The target is a GWxTD domain-containing protein from a Gemmatimonadota bacterium.

Target sequence: MKQRVARALLVLSALSRAAAAQRQVSQVRDRFADLPEARLDSLYGPLLYLMHPDERGVYPALSVSGKRDYLRRFWARRDPSPTTPQNEVEDGFYARVSEANRRFHEGGAGAIPGWRTDRGRIFISYGPPDDVLSRPQLGPTLPYEVWKYTRGRGRTVRKFCFVDLTRFGNYVLVYAADAAEASQPSWRQLLGREAYEQVLRF

Starting binder sequence: MSKRKAVVAFRRRQYRRRYGDPNPLFDRLFDLLEDPDSDEDEIAALLEEIRAELNPEMARFARQAVALARHVA

Computed backbone of the complex, before any changes:
Amino acid sequence: MKQRVARALLVLSALSRAAAAQRQVSQVRDRFADLPEARLDSLYGPLLYLMHPDERGVYPALSVSGKRDYLRRFWARRDPSPTTPQNEVEDGFYARVSEANRRFHEGGAGAIPGWRTDRGRIFISYGPPDDVLSRPQLGPTLPYEVWKYTRGRGRTVRKFCFVDLTRFGNYVLVYAADAAEASQPSWRQLLGREAYEQVLRF
Amino acid sequence: MSKRKAVVAFRRRQYRRRYGDPNPLFDRLFDLLEDPDSDEDEIAALLEEIRAELNPEMARFARQAVALARHVA
């Protein structure tokens, strides 16, 4: 909100203030303004989860101003409420990216940002799970997590199971009960008996 | 197709979806993982080369591919 006054709107009274607030909030809330290239690139990376594969070659070759304009257009095309000051889809997406980076990073000192991990990807794509079963250490059983989603009204519970196959905190998506995600081949063997039973029961 | 080959083939598709361009280090890794008689020292050396030349996230992807292939072997 801090740049609201910077527009050419000071010349107008309350009427122009209402219209100016609409445009000003759009301009002020442009998270891409004045960002250096490294920051634009960090905001671009997670968009790979939303892109059609054919879209992927364009951004990297652009100038800094081209990258900024690309990101603005990307989100403008996906604004469900173009007459409102805020793009709720954009804001929700980046809030999930930020939370995924905080909660699901892997490797020492956050060497792998959460949005690049399998748990981070599912979190960004589906949002927070409605319930989580976490088994971080069970002797001979590999660590695993089961995420359950009961949203969506179809009476179909969606579940995802992640397994730490190396025991070093690197979780891979092994089982997915959703059309947009595929389970690993031989996922029953990969889960093992305990995780498989929990996927069924939970 | 064997369970190992199926797992590795699926991992190749995940690689292409995530990174797009082929990578010779990964192509060799996947070839080794499809073969149950592969030299484990060659796999270990290749994992180290990936870690040294690429980024930590790709190194993670490679180690998970090895773990997946071994679990169904």

All structures and binding outcomes here are computational predictions, and none has been measured.

## Step 1: positions 7 and 10

Would V to S at position 7, together with F to W at position 10, be a gain or a loss for binding? A predicted gain, and this variant becomes the template, the design on which further mutations are made.

Both positions lie in the binder's first helix. V7 rests against target P185, whereas S7 hydrogen bonds to target Q184. F10 lies along the target loop from A182 to P185, and W10 keeps most of that packing while adding hydrogen bonds to the backbone of A182 and S183. Tryptophan has a ring NH that phenylalanine lacks, which plausibly suits an exposed backbone, but the two mutations share the credit.

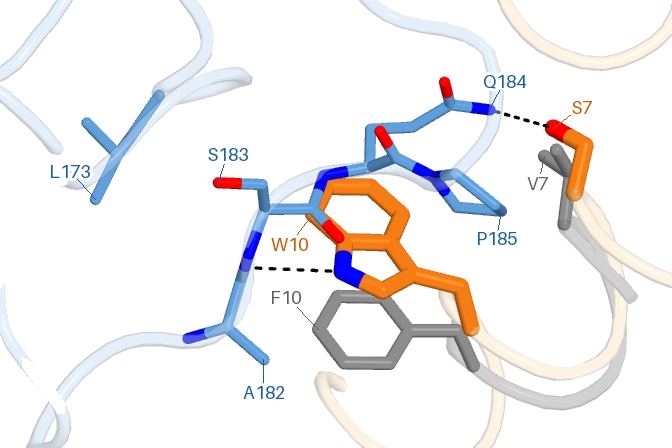
V to S at position 7 and F to W at position 10 beside target A182 to P185, with old side chains in gray, new ones in orange and target residues in blue. Only one of the repeated predictions is pictured each time, with dashes for its possible hydrogen bonds; the text goes by what most predictions agree on, which may be fewer bonds.

## Step 2: position 11

Would you keep or drop the variant with R to A at position 11? Drop it; predicted binding suffers badly.

R11, in the first helix, only grazes target V172, and A11 makes no lasting contact. So small a change in contacts does not explain so large a loss.

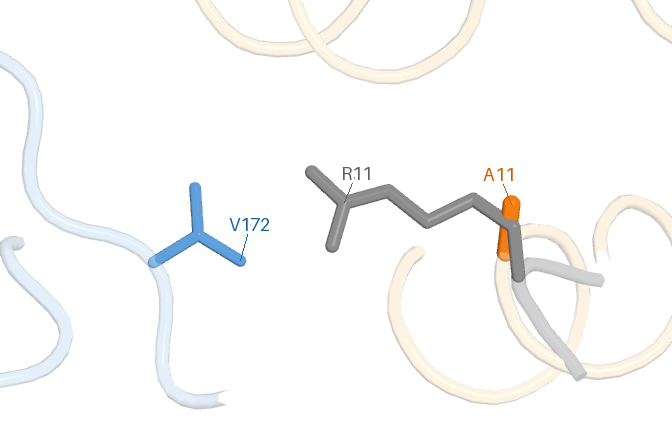
R to A at position 11, near target V172.

## Step 3: position 64

Does Q to F at position 64 leave affinity intact? No, predicted affinity drops.

In the binder's fourth helix, Q64 sits against target V172. F64 reaches target L165 and N170 as well, but binder H71 loses its backbone hydrogen bond to target Q189. The ring touches more of the target, yet its bulk may keep the helix from settling.

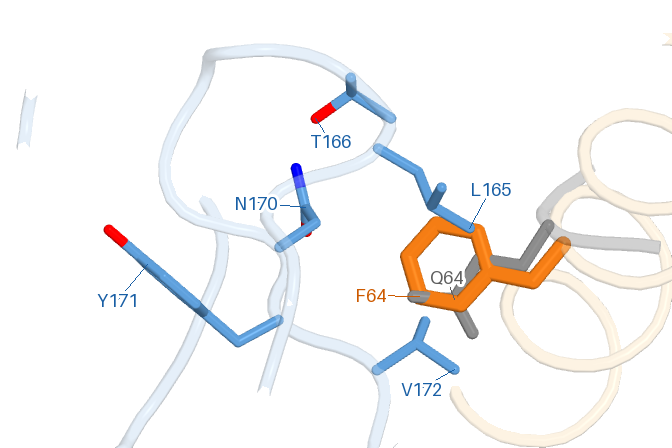
Q to F at position 64, with target L165, N170 and V172.

## Step 4: positions 19 and 67

Is Y to R at position 19, combined with A to P at position 67, a gain or a loss? A large predicted loss.

In the template, Y19 of the first helix brushes target R116, and A67 of the fourth lies against target L165. The variant cannot be placed reliably on the target, so its contacts are unknown. Proline tends to break a helix, and an arginine near R116 could be repelled; either might be responsible.

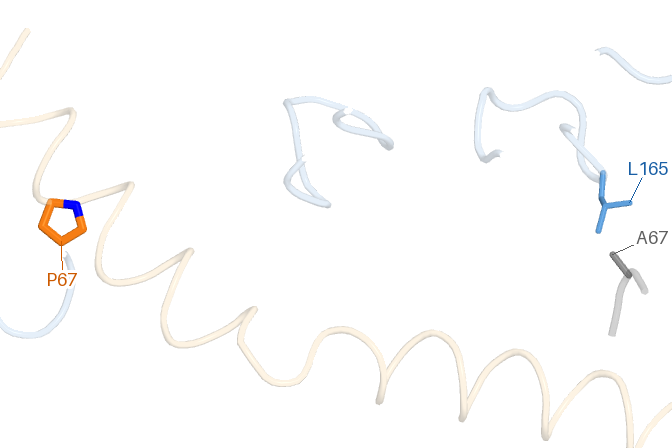
A to P at position 67 near target L165, with the variant overlaid on the template's pose.

## Step 5: position 60

Would you keep or drop R to Q at position 60? Keep it; predicted binding improves, and this becomes the template.

R60, in the fourth helix, forms a salt bridge with target E106 and leans on target I112 and N170. Q60 retains that packing and hydrogen bonds to both E106 and N170. A neutral amide can donate and accept hydrogen bonds, which seems to serve this site better than a charge does. It may also help to remove a positive charge from the neighborhood of target R116.

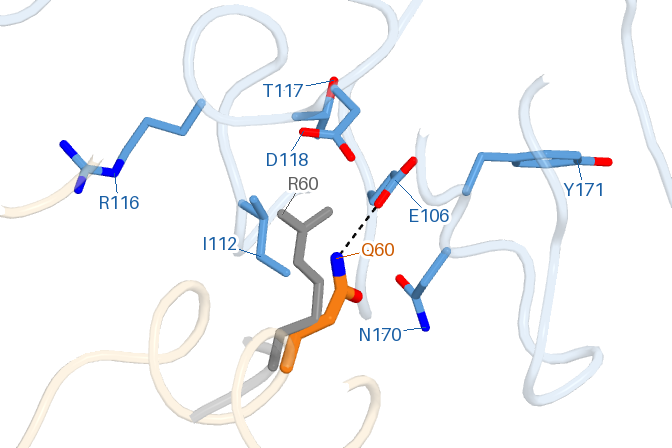
R to Q at position 60, among target E106, I112, R116 and N170.

## Step 6: positions 10, 17 and 60

Does affinity survive W to F at position 10, R to K at position 17 and Q to M at position 60? No, predicted affinity falls sharply.

F10 gives up the hydrogen bonds to the target backbone and the contact with target P185. M60 still touches target N170, but loses target I112 and the hydrogen bonds of Q60. K17, in the first helix, preserves the arginine's bond to the backbone of target A180 and its salt bridge with target E181, but comes close to the like charge of target R121. Each change has a plausible cost, and this step cannot separate them.

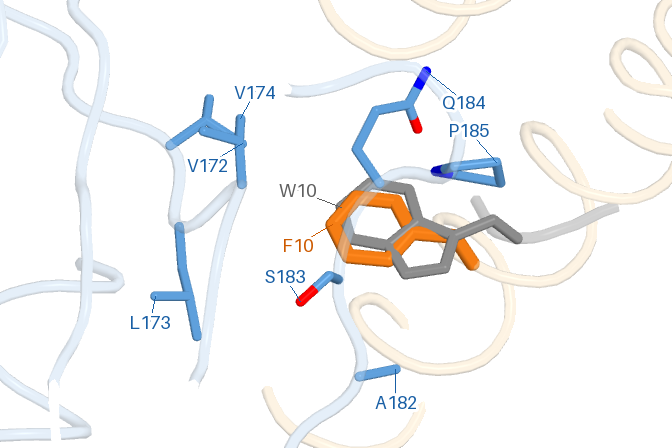
W to F at position 10, beside target A182 to P185.

## Step 7: positions 20, 57 and 64

Would G to S at position 20, E to F at position 57 and Q to R at position 64 add up to a gain or a loss? A heavy loss is predicted.

In the template, loop residue G20 skims target R56. E57, in the fourth helix, packs against target I112 and R116 and forms a salt bridge with the latter. Q64 bonds to the backbone of target N170 and touches target V172. No dependable binding arrangement emerges for the variant. Phenylalanine cannot make the salt bridge, which is one likely cost, though the other mutations may contribute.

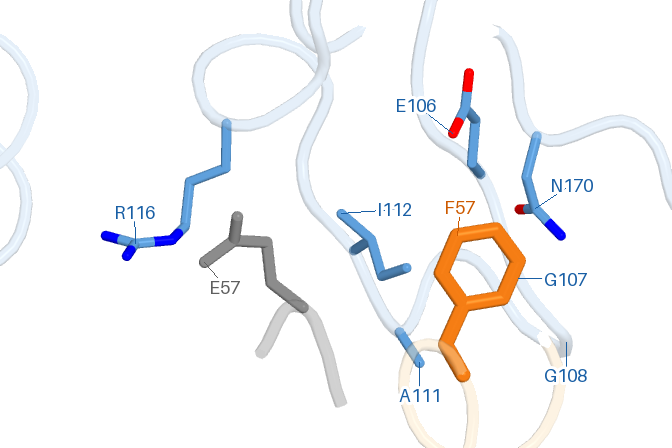
E to F at position 57 near target I112 and R116, with the variant overlaid on the template's pose.

## Step 8: positions 10 and 20

Would you keep or drop W to T at position 10 paired with G to D at position 20? Drop it; binding is predicted to be much weaker.

T10 hardly reaches the target loop that W10 covers and bonds to. D20 finds new partners, hydrogen bonding to target Y44 and touching target L48 and P60, while the binder's fourth helix loses contacts with target A111, Q189 and L190. The new contacts apparently cannot offset what is lost, though replacing a flexible loop glycine could itself do harm.

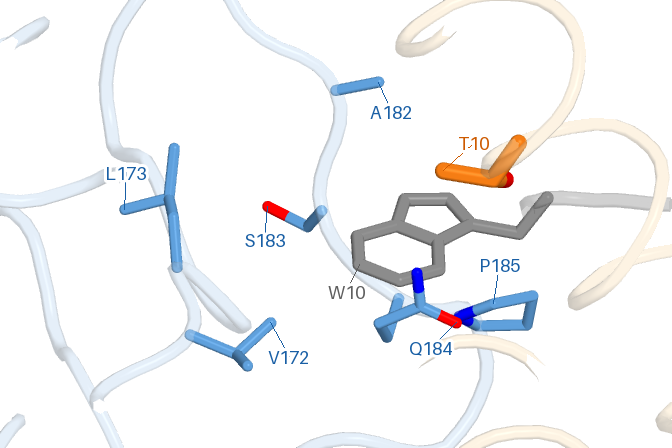
W to T at position 10, beside target A182 to P185.

## Step 9: positions 57 and 72

Do E to L at position 57 and V to Q at position 72 leave affinity intact? No, predicted affinity drops steeply.

L57 still lies against target R116, but the salt bridge and the contact with target I112 are gone. Near the binder's C terminus, Q72 hydrogen bonds to target S186, which V72 simply rests on. As in step 7, losing the acid at 57 accompanies a large loss, which suggests that the charge matters without proving it.

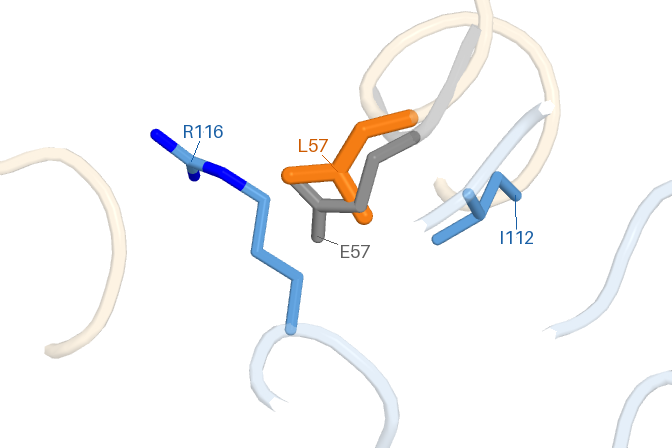
E to L at position 57, with target I112 and R116.

## Step 10: position 68

Is L to M at position 68 a gain or a loss? Neither one; predicted binding is about the same, and the template keeps L68.

This fourth-helix leucine packs against target L165 and L190. Methionine does likewise and also reaches target Q184, while binder Q60 loses its bond to target E106. The leucine patch appears content with either hydrophobic side chain.

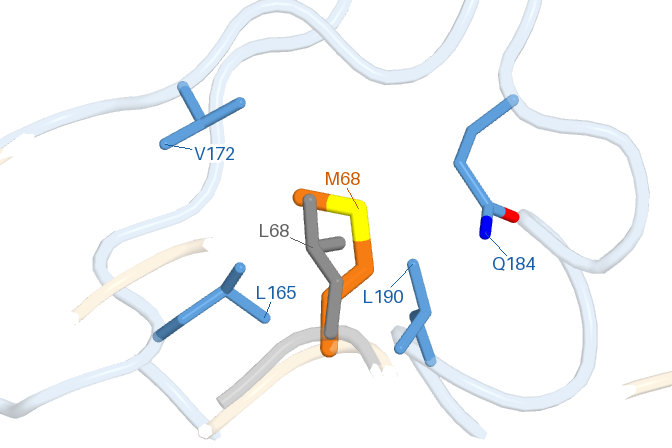
L to M at position 68, among target L165, Q184 and L190.

## Step 11: positions 3 and 56

Would you keep or drop K to R at position 3 with P to A at position 56? Drop it; predicted binding suffers.

K3, early in the first helix, hydrogen bonds to target Q189, whereas R3 makes only glancing contact with target S186 and Q189. In the fourth helix, P56 sits on target A111, but A56 merely brushes target I112. Both mutations give up a contact, so either could explain the decline.

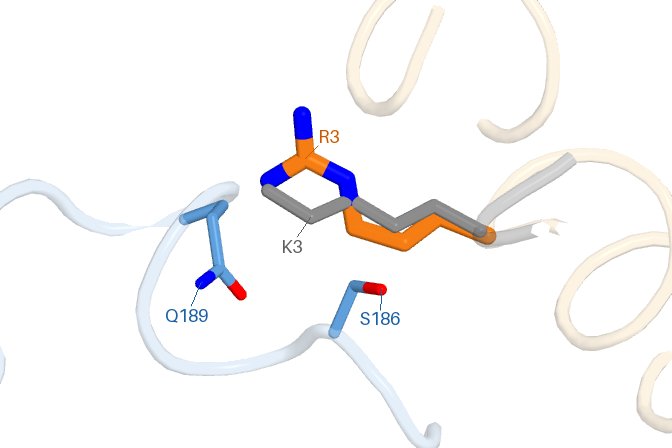
K to R at position 3, near target S186 and Q189.

## Step 12: positions 64, 68 and 71

Do Q to S at position 64, L to M at position 68 and H to I at position 71 leave affinity unchanged? No, predicted affinity actually increases, and all three enter the template.

S64 lets go of target V172 but still hydrogen bonds to target N170, although binder Q60 loses its own bond to that residue. M68 again adds target Q184 to its leucine contacts. I71 keeps the histidine's backbone bond to target Q189 and its contact with target L190, trading target L142 for packing against Q189. Since M68 alone makes little difference, the gain probably involves the smaller residue at 64, the more hydrophobic one at 71, or the combination.

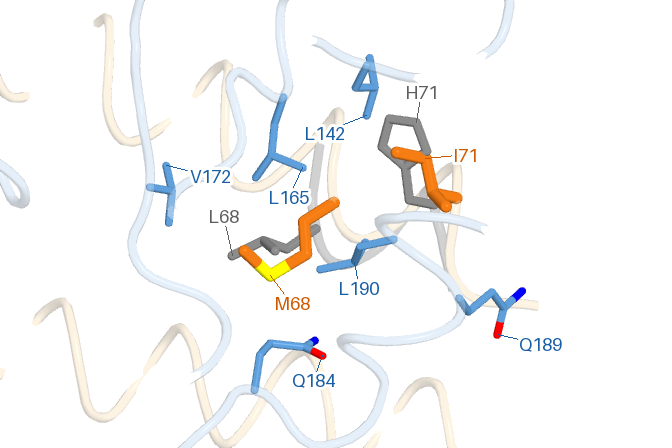
H to I at position 71 and L to M at position 68, with target L142, L165, Q184, Q189 and L190.

## Step 13: positions 10, 60 and 64

Would W to F at position 10, Q to R at position 60 and S to Q at position 64 be a gain or a loss? A large predicted loss.

All three restore starting residues, but not all of their starting contacts. F10 lacks the hydrogen bonds to the target loop. R60 lies against target F168 instead of pairing with target E106, and Q64 touches target L165 with no bond to target N170. Losing polar contacts on both helices is a likely cause, consistent with steps 1, 5 and 12.

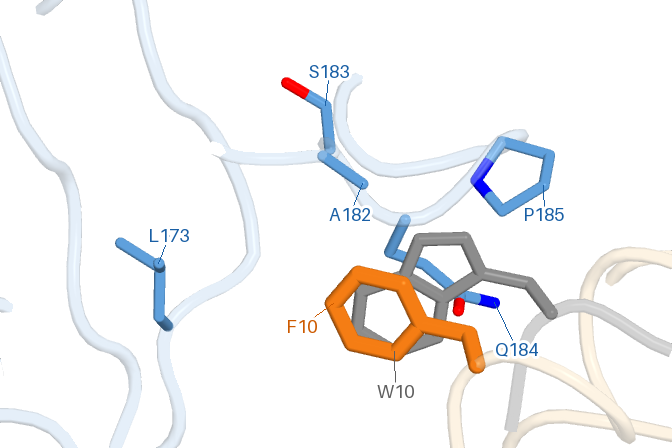
W to F at position 10, with target L173 and A182 to P185.

## Step 14: position 64

Would you keep or drop S to F at position 64? Drop it; predicted binding is far weaker.

F64 trades the hydrogen bond to target N170 for packing against target L165 and V172. The binder shifts, and its R18 loses a bond to the backbone of target R116 while its P56 leaves target A111. Phenylalanine alone has now done harm here in two templates, suggesting too little room for a ring.

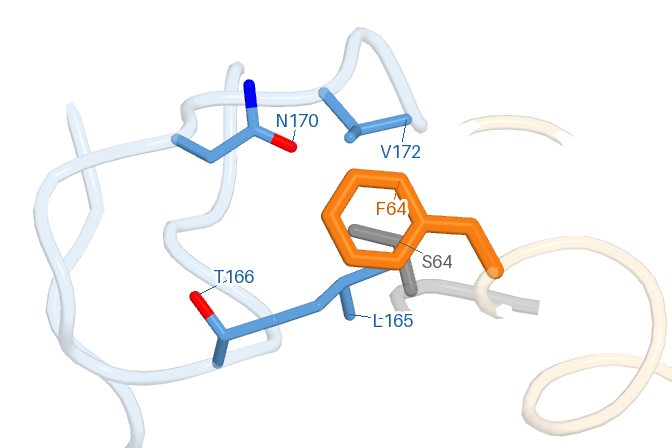
S to F at position 64, with target L165, N170 and V172.

## Step 15: positions 18 and 57

Is affinity intact after R to P at position 18 and E to Q at position 57? No, predicted affinity drops greatly.

In the template, R18 of the first helix bonds to the backbone of target R116 and forms a salt bridge with target D118, while E57 pairs with the charge of R116. The model finds no trustworthy placement for the variant. Neither new residue can form a salt bridge, and proline may also distort the helix, so the blame cannot be divided.

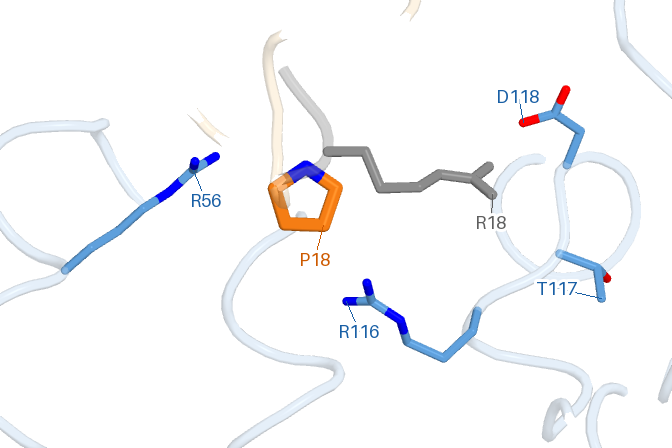
R to P at position 18 near target R116 and D118, with the variant overlaid on the template's pose.

## What the target wants

The best design is the template from step 12, carrying S7, W10, Q60, S64, M68 and I71. Its interface is modelled with confidence, and its predicted binding is far better than that of the starting binder.

Final binder sequence: MSKRKASVAWRRRQYRRRYGDPNPLFDRLFDLLEDPDSDEDEIAALLEEIRAELNPEMAQFARSAVAMARIVA

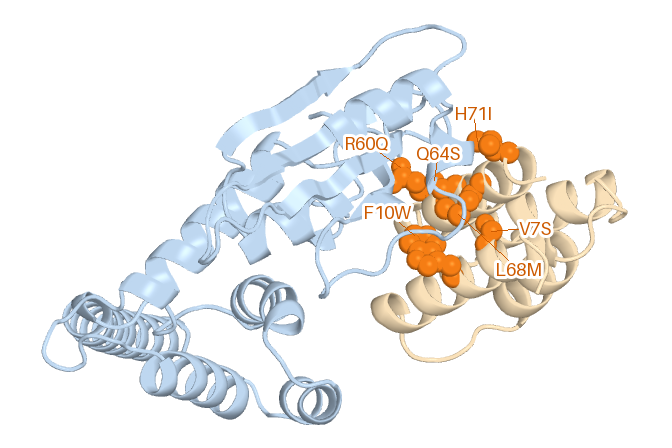
The final complex, with the target in pale blue, the binder in pale orange and side chains that differ from the start as orange spheres.

On the binder's first helix, the predictions favor tryptophan at 10 and serine at 7, which hydrogen bond to the target's A182 to Q184 stretch. They also favor retaining R18, opposite target D118, and R11, whose value its contacts do not explain.

On the fourth helix, they favor glutamate at 57 against target R116, a neutral amide at 60 beside target E106, and a small polar residue at 64 facing target N170. Binder P56 rests on target A111. Further along, hydrophobic side chains suit target L165 and L190: alanine at 67, leucine or methionine at 68, isoleucine at 71 and valine at 72.

The clearest things to avoid are phenylalanine at 64 and alanine at 11, each predicted to weaken binding on its own. Replacing W10, removing the charge at 57 and putting proline at 18 or 67 also look unfavorable, although each is tested only alongside other mutations.